# Substitutions in an antibody Fv against a cytochrome c domain-containing protein

Our target is a cytochrome c domain-containing protein from Gammaproteobacteria: MPPSMSALSGRLLAALASLILSGPSIAEESPAAGLPLEEQVQVCGACHGPDGNASQPGTPSLAGQPALAITNQLIYFRERLRQSEVMTPMARGLSDGEIQALAAYYEDQVLEAPDEDADAELMSQGQDLAKQHRCSSCHRSDFSGHEQMPRLANQREDYLTHAMQAYRERSRGGPDTTMIEVMRDISDDEIQALAHYLAHWEK

Our starting Fv, numbered sequentially along each chain, is: VH: QVQLVQSGAEVKKPGSSVKVSCKASGYTFTNYIISWVRQAPGQGLEWIGGIFPFKGVVNYNAKFQGRVTITVDKSTTTAYMELSSLRSEDTAVYFCARLDFMARPLGMDVWGQGTTVTVSS VL: DIQMTQSPSSLSASVGDRVTITCKASQSVKNFLAWYQQKPGKAPKFLIYAASNRASGVPDRFSGSGSGTDFTLTISSLQPEDFATYFCQQNYYFPGTFGQGTKLEIK

Backbone model:
């Protein structure tokens, strides 16, 4: 009896074992994936606030953001072009249509003004820095944002600080390198003043 | 059927720690926030913190920051709240509750039975 | 934190009475307000969400109204089983804060 059956069985068993060992390591899909929009908004709202006005530390408000800005960031998370321990898995499995619908919902929400009083010195310093670095040439003169350029006005101060630091340190960048270049030589003290000014923006 | 079942009563000395468990059943554990709320004798309800089990995102009431740790074990669908450096004013009934963010707007629709923690010397 | 103030702190009423409990927020919480019922020695029970919607299994005699800063829970015809403490909670701002409670006693 030829031992070819044993050799073939050995290769098949090795292949099957390899397939079993490399089996379903598919990352868990977002709990929002496949839900109707209304329910997706509730899932997102657990962190971002029920209407996109975030009040949890470190979590950005989505209310009043341009739809394309939200769309791009959700795609960057889903495709791991921007990484977050929380947002990357939350974006996983969302279809392009679901992302666009969520983005349109939040664009239509009204962003609430901050509750805290502003520090006048930081506001003055931040205004001068925003002018010096021409922040309004991309984000509009009222910092409301435009297309893929996010709204900065009245965003959470701690989030603005973190985002600017992340661009400067190149831990966030994605396909748009302009913000990396803008932030390259801006110090932590200057970021503090900018973030404070933008968070407390008023006409 | 949706249930939250908590661990039994605890008697603790000042300066020690307590860890309360909250076993969830009857729903998709990772899709709902578990909040912890306490009620001192004769007092109202006080929110301690909450956790979103999907990725373990926690938020704490600033009053408890540094003394409370909230965790989950997804494999046993159990949430835990540990309060350290206990004081007599931490004597309370501690509740876990599910935050229903599928109903609009949010509310705590299912509560555990409560765990009495007594801190005495 | 958003302060939630309930009025009255306690209330005595008879079976069949119409009872009104109010809850005031220190700033607008839009309609993100819940009401809970708590009987002695028991966990709170979910009554009202979104200021005006009854939770599952809650009798028609319970109704909620209001938006912004001022909210009302009404029991249209008080029953013996309605003896309890009632709490409001705002869920718009983090952290979600509770009112101090209103104790409803039956005469």
């Amino acid at each position: 009896m030829p031992p070819s059956m044993s050799a073939l069985s050995g290769r098949l068993l090795a292949a099957l074992a390899s397939l079993i060992l490399s089996g379903p390591s598919i990352a868990e899909e977002s709990p929002a994936a496949g839900l109707p929009l209304e329910e997706q908004v509730q899932v997102c709202g657990a962190c971002h606030g029920p209407d996109g006005n975030a009040s949890q530390p470190g979590t950005p408000s989505l209310a009043g953001q341009p739809a394309l800005a939200i769309t791009n960031q959700l795609i960057y998370f889903r495709e791991r072009l921007r990484q977050s321990e929380v947002m990357t898995p939350m974006a996983r499995g969302l279809s392009d249509g679901e992302i666009q619908a969520l983005a349109a919902y939040y664009e239509d929400q009204v962003l609430e003004a901050p509750d805290e009083d502003a520090d006048a010195e930081l506001m003055s310093q931040g205004q001068d820095l925003a002018k010096q670095h021409r922040c309004s040439s991309c984000h509009r003169s009222d910092f409301s944002g435009h297309e893929q350029m996010p709204r900065l006005a009245n965003q959470r101060e701690d989030y603005l600080t973190h985002a600017m630091q992340a661009y400067r340190e190149r831990s966030r960048g994605g396909p748009d390198t302009t913000m990396i270049e803008v932030m390259r030589d801006i110090s932590d003290d200057e970021i503090q003043a900018l973030a404070h000014y933008l968070a407390h923006w008023e006409k | 059927q949706v249930q939250l079942v908590q661990s039994g009563a605890e008697v603790k000395k000042p300066g020690s720690s307590v860890k309360v468990s909250c076993k969830a059943s009857g729903y998709t554990f990772t899709n709902y926030i578990i909040s912890w709320v306490r009620q001192a004798p004769g007092q109202g309800l006080e929110w301690i913190g909450g956790i979103f089990p999907f990725k373990g995102v926690v938020n704490y009431n600033a009053k408890f920051q540094g003394r409370v740790t909230i965790t989950v074990d997804k494999s046993t669908t159990t949430a835990y709240m540990e309060l350290s450096s206990l004081r007599s004013e931490d004597t309370a009934v501690y509740f876990c509750a599910r935050l229903d963010f599928m109903a609009r707007p949010l509310g705590m629709d299912v509560w555990g039975q409560g765990t009495t923690v007594t801190v005495s010397s | 934190d958003i302060q939630m103030t309930q009025s009255p702190s306690s209330l005595s009423a008879s079976v069949g009475d119409r009872v009104t409990i109010t809850c005031k927020a220190s700033q607008s919480v839009k309609n993100f307000l819940a009401w809970y019922q708590q009987k002695p020695g028991k966990a709170p029970k979910f009554l009202i969400y979104a200021a005006s919607n009854r939770a599952s299994g809650v009798p028609d005699r319970f109704s909620g109204s209001g938006s912004g800063t001022d909210f009302t829970l009404t029991i249209s015809s008080l029953q013996p089983e309605d003896f309890a403490t009632y709490f409001c909670q705002q869920n718009y701002y983090f952290p979600g804060t509770f009112g101090q409670g209103t104790k409803l006693e039956i005469k």

Every structure and outcome here is computed rather than measured, with each effect inferred by comparing predicted interfaces.

## Step 1: VL Tyr92Met

We begin in CDR-L3 with VL Tyr92Met. The tyrosine rests against the target's Pro50 and Asp51 and forms a hydrogen bond with that aspartate.

The substitution is expected to hurt, so the starting design remains our parent sequence, the one we build on. The variant cannot be placed on the target with confidence, leaving no new contacts to inspect. A plausible explanation is that methionine offers neither the ring nor the hydroxyl.

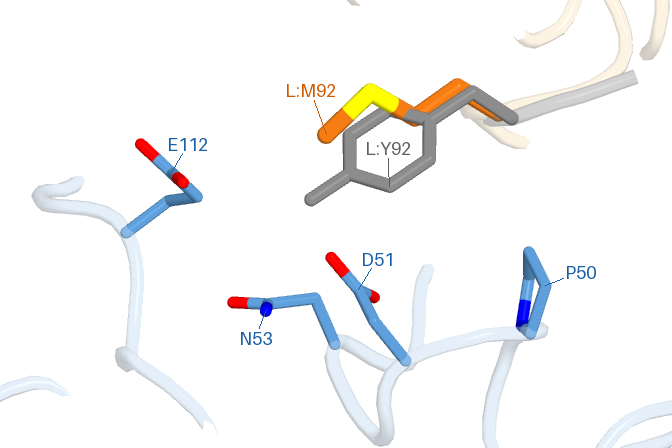
VL Tyr92Met is shown with the old side chain in gray, the new one in orange, and target Pro50, Asp51, Asn53 and Glu112 in blue. These views use one predicted model apiece and draw its polar contacts as dashes; the text follows the consensus of the predictions, so the two can differ.

## Step 2: VL Gln27Arg

Now we try VL Gln27Arg in CDR-L1, where the glutamine only grazes the target's Asp115.

This is predicted to be beneficial, and Arg27 joins the parent sequence. The arginine lies against Asp115 and forms a salt bridge with it. Its extra length and positive charge probably turn a marginal contact into a useful one.

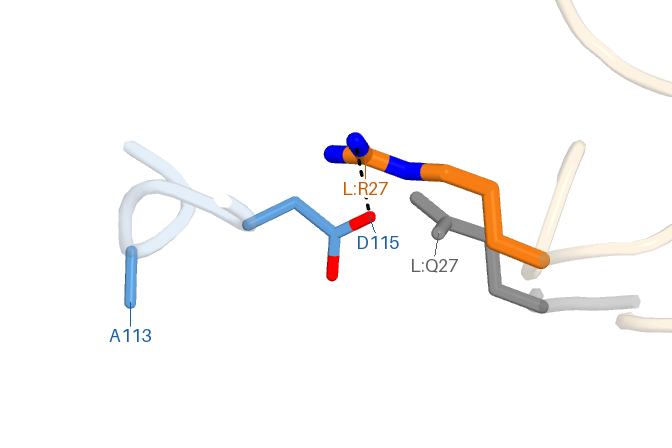
VL Gln27Arg appears with target Ala113 and Asp115.

## Step 3: VH Met102Leu

VH Met102Leu takes us to CDR-H3. The methionine sits against Glu39 on a target helix and makes a backbone hydrogen bond to Gln42.

The change is predicted to be neutral, and we keep methionine. Leucine makes only glancing contact with the target's Leu35, Glu39, Gln42 and Val43. Since that costs nothing evident, the methionine's particular contacts seem to contribute little.

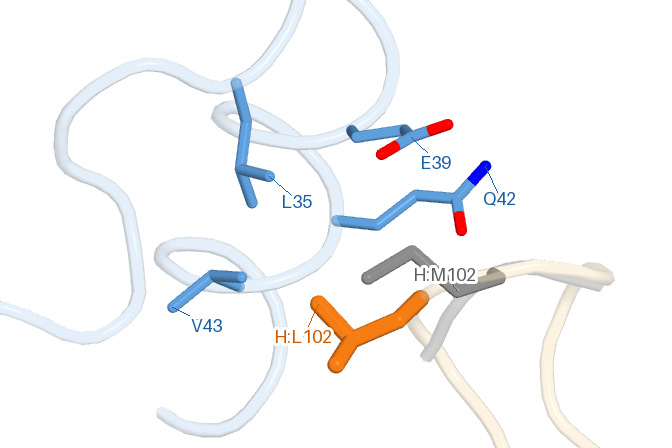
VH Met102Leu is drawn with target Leu35, Glu39, Gln42 and Val43.

## Step 4: VH Ile33Phe

In CDR-H1, VH Ile33Phe puts an aromatic ring in place of a branched side chain that touches the target's Ala46.

It is expected to make little difference, so isoleucine stays. Phenylalanine finds no consistent partner on the target. Meanwhile, VH Met102 gains contact with target Leu35 and loses its backbone hydrogen bond to Gln42. These shifts may cancel, or each may simply be minor.

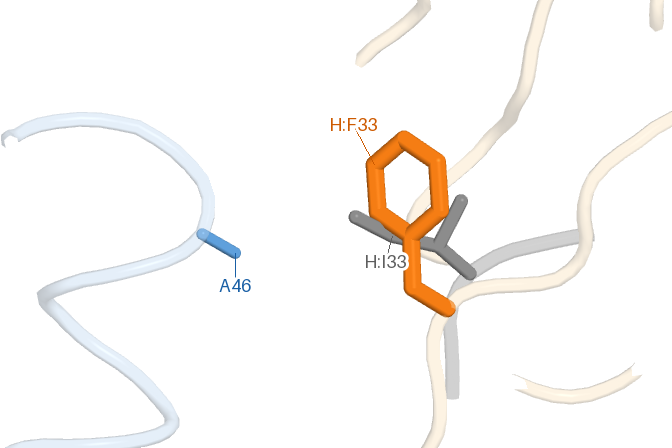
VH Ile33Phe is shown with target Ala46.

## Step 5: VL Gly96Phe

VL Gly96Phe adds a large side chain to CDR-L3, at a glycine that has no stable contact with the target.

This substitution is expected to help, and we carry it forward. Yet phenylalanine makes no stable target contact either. VH Asn59 even loses its hydrogen bond to target Gln56, and VL Phe94 comes away from target Pro57. The contacts do not explain the gain. The ring might support the loop or the junction of VH and VL, but that is conjecture.

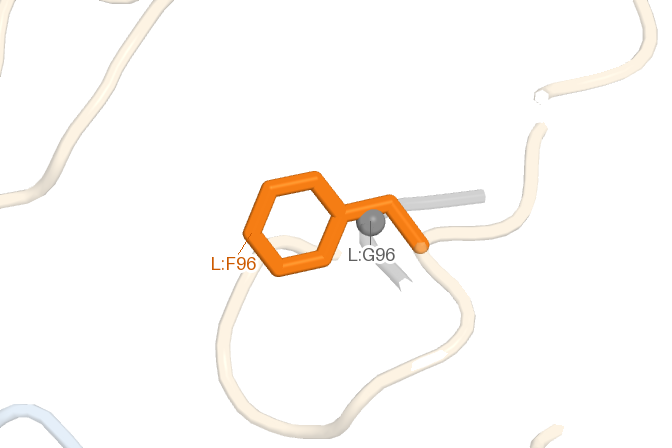
VL Gly96Phe is shown with no target residue near enough to draw.

## Step 6: VL Tyr92His

With VL Tyr92His, we offer a smaller, more polar ring where tyrosine covers the target's Pro50 and Asp51 and hydrogen-bonds to the latter.

The prediction is strongly deleterious, and the parent sequence stands. Notice that histidine keeps both the Pro50 contact and a hydrogen bond to Asp51, but loses the close packing against that aspartate. A hydrogen bond alone is apparently insufficient, and the reach and surface of tyrosine probably matter too.

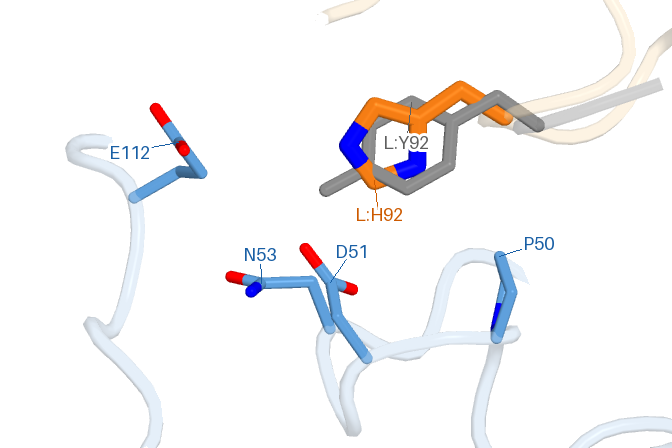
VL Tyr92His appears with target Pro50, Asp51, Asn53 and Glu112.

## Step 7: VH Phe101Tyr

VH Phe101Tyr adds a hydroxyl to a CDR-H3 ring that lies on the target's helical residues Gln42 and Val43.

Here the predicted effect is neutral, so we retain phenylalanine. Tyrosine preserves both contacts and also reaches target Ala46. The ring the two residues share likely does the work, with the hydroxyl merely tolerated.

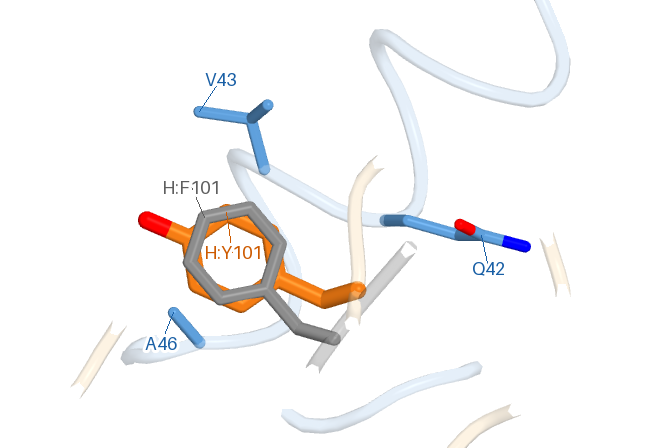
VH Phe101Tyr is drawn with target Gln42, Val43 and Ala46.

## Step 8: VL Tyr93Asp

Back in CDR-L3, VL Tyr93Asp replaces a tyrosine that leans on Ser55 in a target loop.

It is expected to hurt badly, and we leave it behind. No reliable bound arrangement emerges, so any explanation is tentative. Aspartate removes an aromatic surface and brings negative charge toward a region where the target already carries Asp51 and Glu112. Either could be responsible.

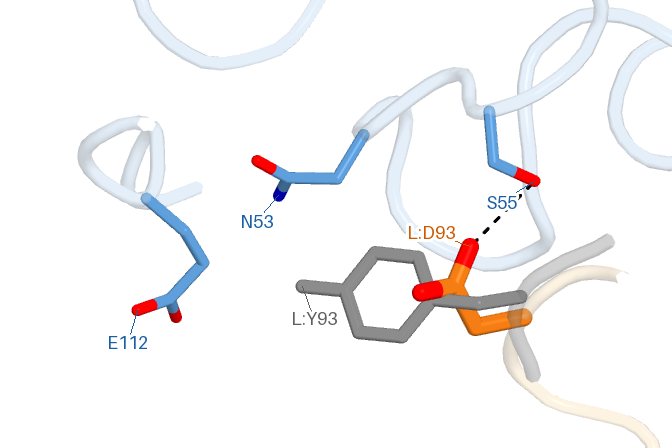
VL Tyr93Asp is shown with target Asn53, Ser55 and Glu112.

## Step 9: VH Val57Ser

Consider VH Val57Ser in CDR-H2, where the valine makes a hydrophobic contact with the target's Val86.

Serine is predicted to be deleterious, so valine remains. The smaller, polar side chain scarcely reaches Val86, and losing that nonpolar contact is the likely cost. VH Asn59 recovers its hydrogen bond to target Gln56, but this does not rescue the design.

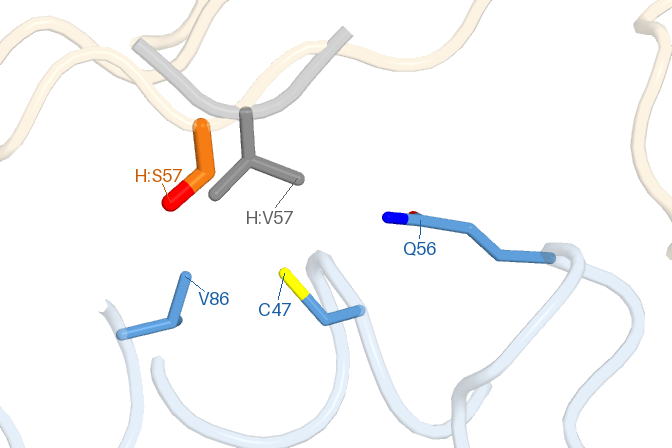
VH Val57Ser appears with target Cys47, Gln56 and Val86.

## Step 10: VH Arg104Gln

VH Arg104Gln removes a positive charge from CDR-H3, where the arginine forms a salt bridge with the target's Glu38.

We get a neutral prediction, and the parent sequence keeps arginine. Glutamine just brushes target Glu38 and Gln42, and the salt bridge is gone. That pairing seems dispensable, perhaps because the attraction barely repays the cost of drawing two charges out of water.

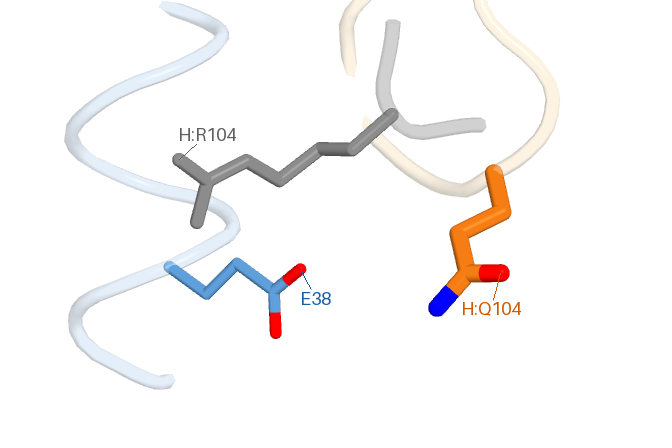
VH Arg104Gln is shown with target Glu38, with the old binder overlaid on the new pose.

## Step 11: VH Val58Asn

VH Val58Asn changes a CDR-H2 valine that has only a faint contact with the target's Gln56.

The swap is expected neither to help nor to hurt, and it is not adopted. Asparagine touches Gln56 just as lightly. This position probably engages the target too little for its polarity to matter.

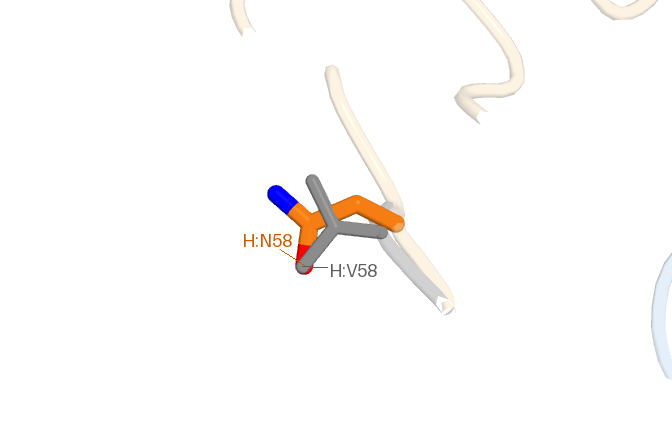
VH Val58Asn appears without target residues, as none is close enough to draw.

## Step 12: VL Phe94Leu

In CDR-L3, VL Phe94Leu alters a residue that lies against the target's Ser55 and Gln56 and makes a backbone hydrogen bond to Ser55.

Leucine is predicted to be neutral, so phenylalanine stays. The backbone bond and the Gln56 contact survive, although neither Leu94 nor its neighbor VL Tyr93 now packs against Ser55. The hydrogen bond from VH Asn59 to Gln56 also returns. A backbone interaction needs no aromatic ring, which may explain the tolerance.

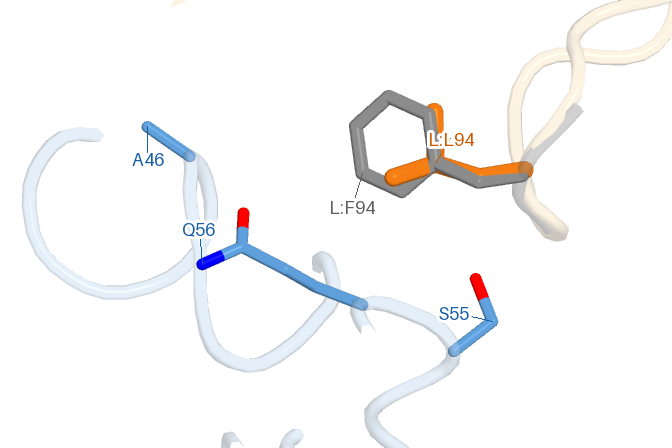
VL Phe94Leu is drawn with target Ala46, Ser55 and Gln56.

## Step 13: VL Tyr92Met

We revisit VL Tyr92Met, now in a parent sequence carrying VL Gln27Arg/Gly96Phe. The tyrosine still contacts target Pro50 and Asp51, with its hydrogen bond to Asp51 intact.

In this setting it is predicted to be strongly deleterious, and tyrosine is retained. Methionine only skims the target's Pro50, Asp51, Asn53 and Glu112. VH Leu106 gains contact with Pro50 and VH Asn59 bonds to target Gln56, without making up the loss. Together with the histidine result, this suggests that the site favors tyrosine's combination of close packing and hydrogen bonding.

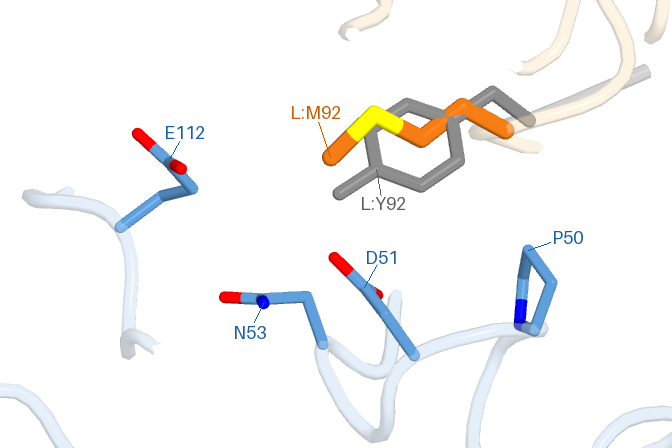
VL Tyr92Met is shown with target Pro50, Asp51, Asn53 and Glu112.

## Step 14: VL Arg27Asp

VL Arg27Asp reverses the charge of the CDR-L1 arginine, which rests on the target's Asp115 and forms a salt bridge with it.

The reversal is expected to hurt a great deal, so arginine stays. The salt bridge disappears, and the new aspartate sits near Asp115, where the two negative charges presumably repel. Both glutamine and aspartate lose to arginine here, consistent with a preference for positive charge.

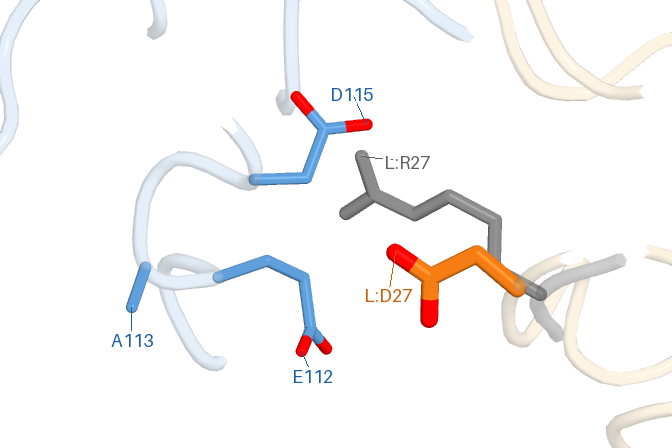
VL Arg27Asp appears with target Glu112, Ala113 and Asp115.

## Step 15: VH Lys55Val

In CDR-H2, VH Lys55Val replaces a long, charged side chain that touches the target's Pro89.

Valine is predicted to be beneficial and enters the parent sequence. It nestles against the target's Val86, Pro89 and Met90. VH Phe54 also gains contact with target Ser30, and VH Asn59 regains its hydrogen bond to Gln56. A compact nonpolar side chain probably suits this hydrophobic helical patch better than a flexible, charged one.

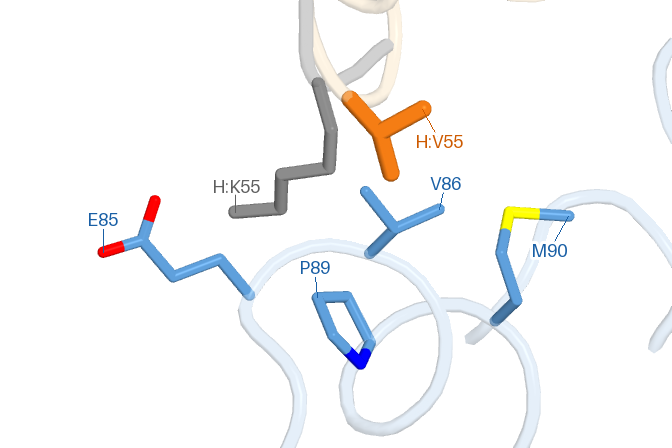
VH Lys55Val is drawn with target Glu85, Val86, Pro89 and Met90.

## VL Gln27Arg/Gly96Phe with VH Lys55Val

The best design of the series combines VL Gln27Arg/Gly96Phe with VH Lys55Val. It ranks far above the start, and its interface is predicted with moderate confidence.

Its sequence is: VH: QVQLVQSGAEVKKPGSSVKVSCKASGYTFTNYIISWVRQAPGQGLEWIGGIFPFVGVVNYNAKFQGRVTITVDKSTTTAYMELSSLRSEDTAVYFCARLDFMARPLGMDVWGQGTTVTVSS VL: DIQMTQSPSSLSASVGDRVTITCKASRSVKNFLAWYQQKPGKAPKFLIYAASNRASGVPDRFSGSGSGTDFTLTISSLQPEDFATYFCQQNYYFPFTFGQGTKLEIK

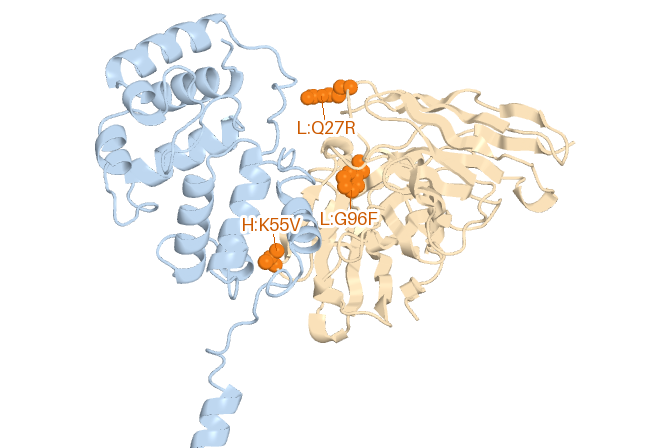
The whole final complex is shown with the target in pale blue, the binder in pale orange, and side chains that differ from the start as orange spheres.

So what does this target want from a binder? From VL, the predictions favor positive charge and aromatic surface facing the target's loops. Arg27 pairs with target Asp115, and Lys30, which we never vary, pairs with target Asp51 and Glu112. Tyrosine is preferred at VL position 92, against target Pro50 and Asp51, and fares far better than aspartate at 93. Phenylalanine is favored over glycine at VL position 96, though the contacts do not tell us why.

From VH, the predictions favor nonpolar side chains over the target's Val86, Pro89 and Met90. Valines at positions 55 and 57 serve here, alongside the untested Phe52 and Phe54. There is more latitude at VH position 101, which accepts phenylalanine or tyrosine, and at VL position 94, which accepts phenylalanine or leucine.

The predictions argue against aspartate at VL positions 27 and 93, methionine or histidine at VL position 92, and polar or charged side chains on the target's hydrophobic patch. They also caution us against judging a design by a single bond, since the one between VH Asn59 and target Gln56 appears in better, unchanged and worse variants alike. What they favor is a side chain whose charge, size and polarity match the surface it faces.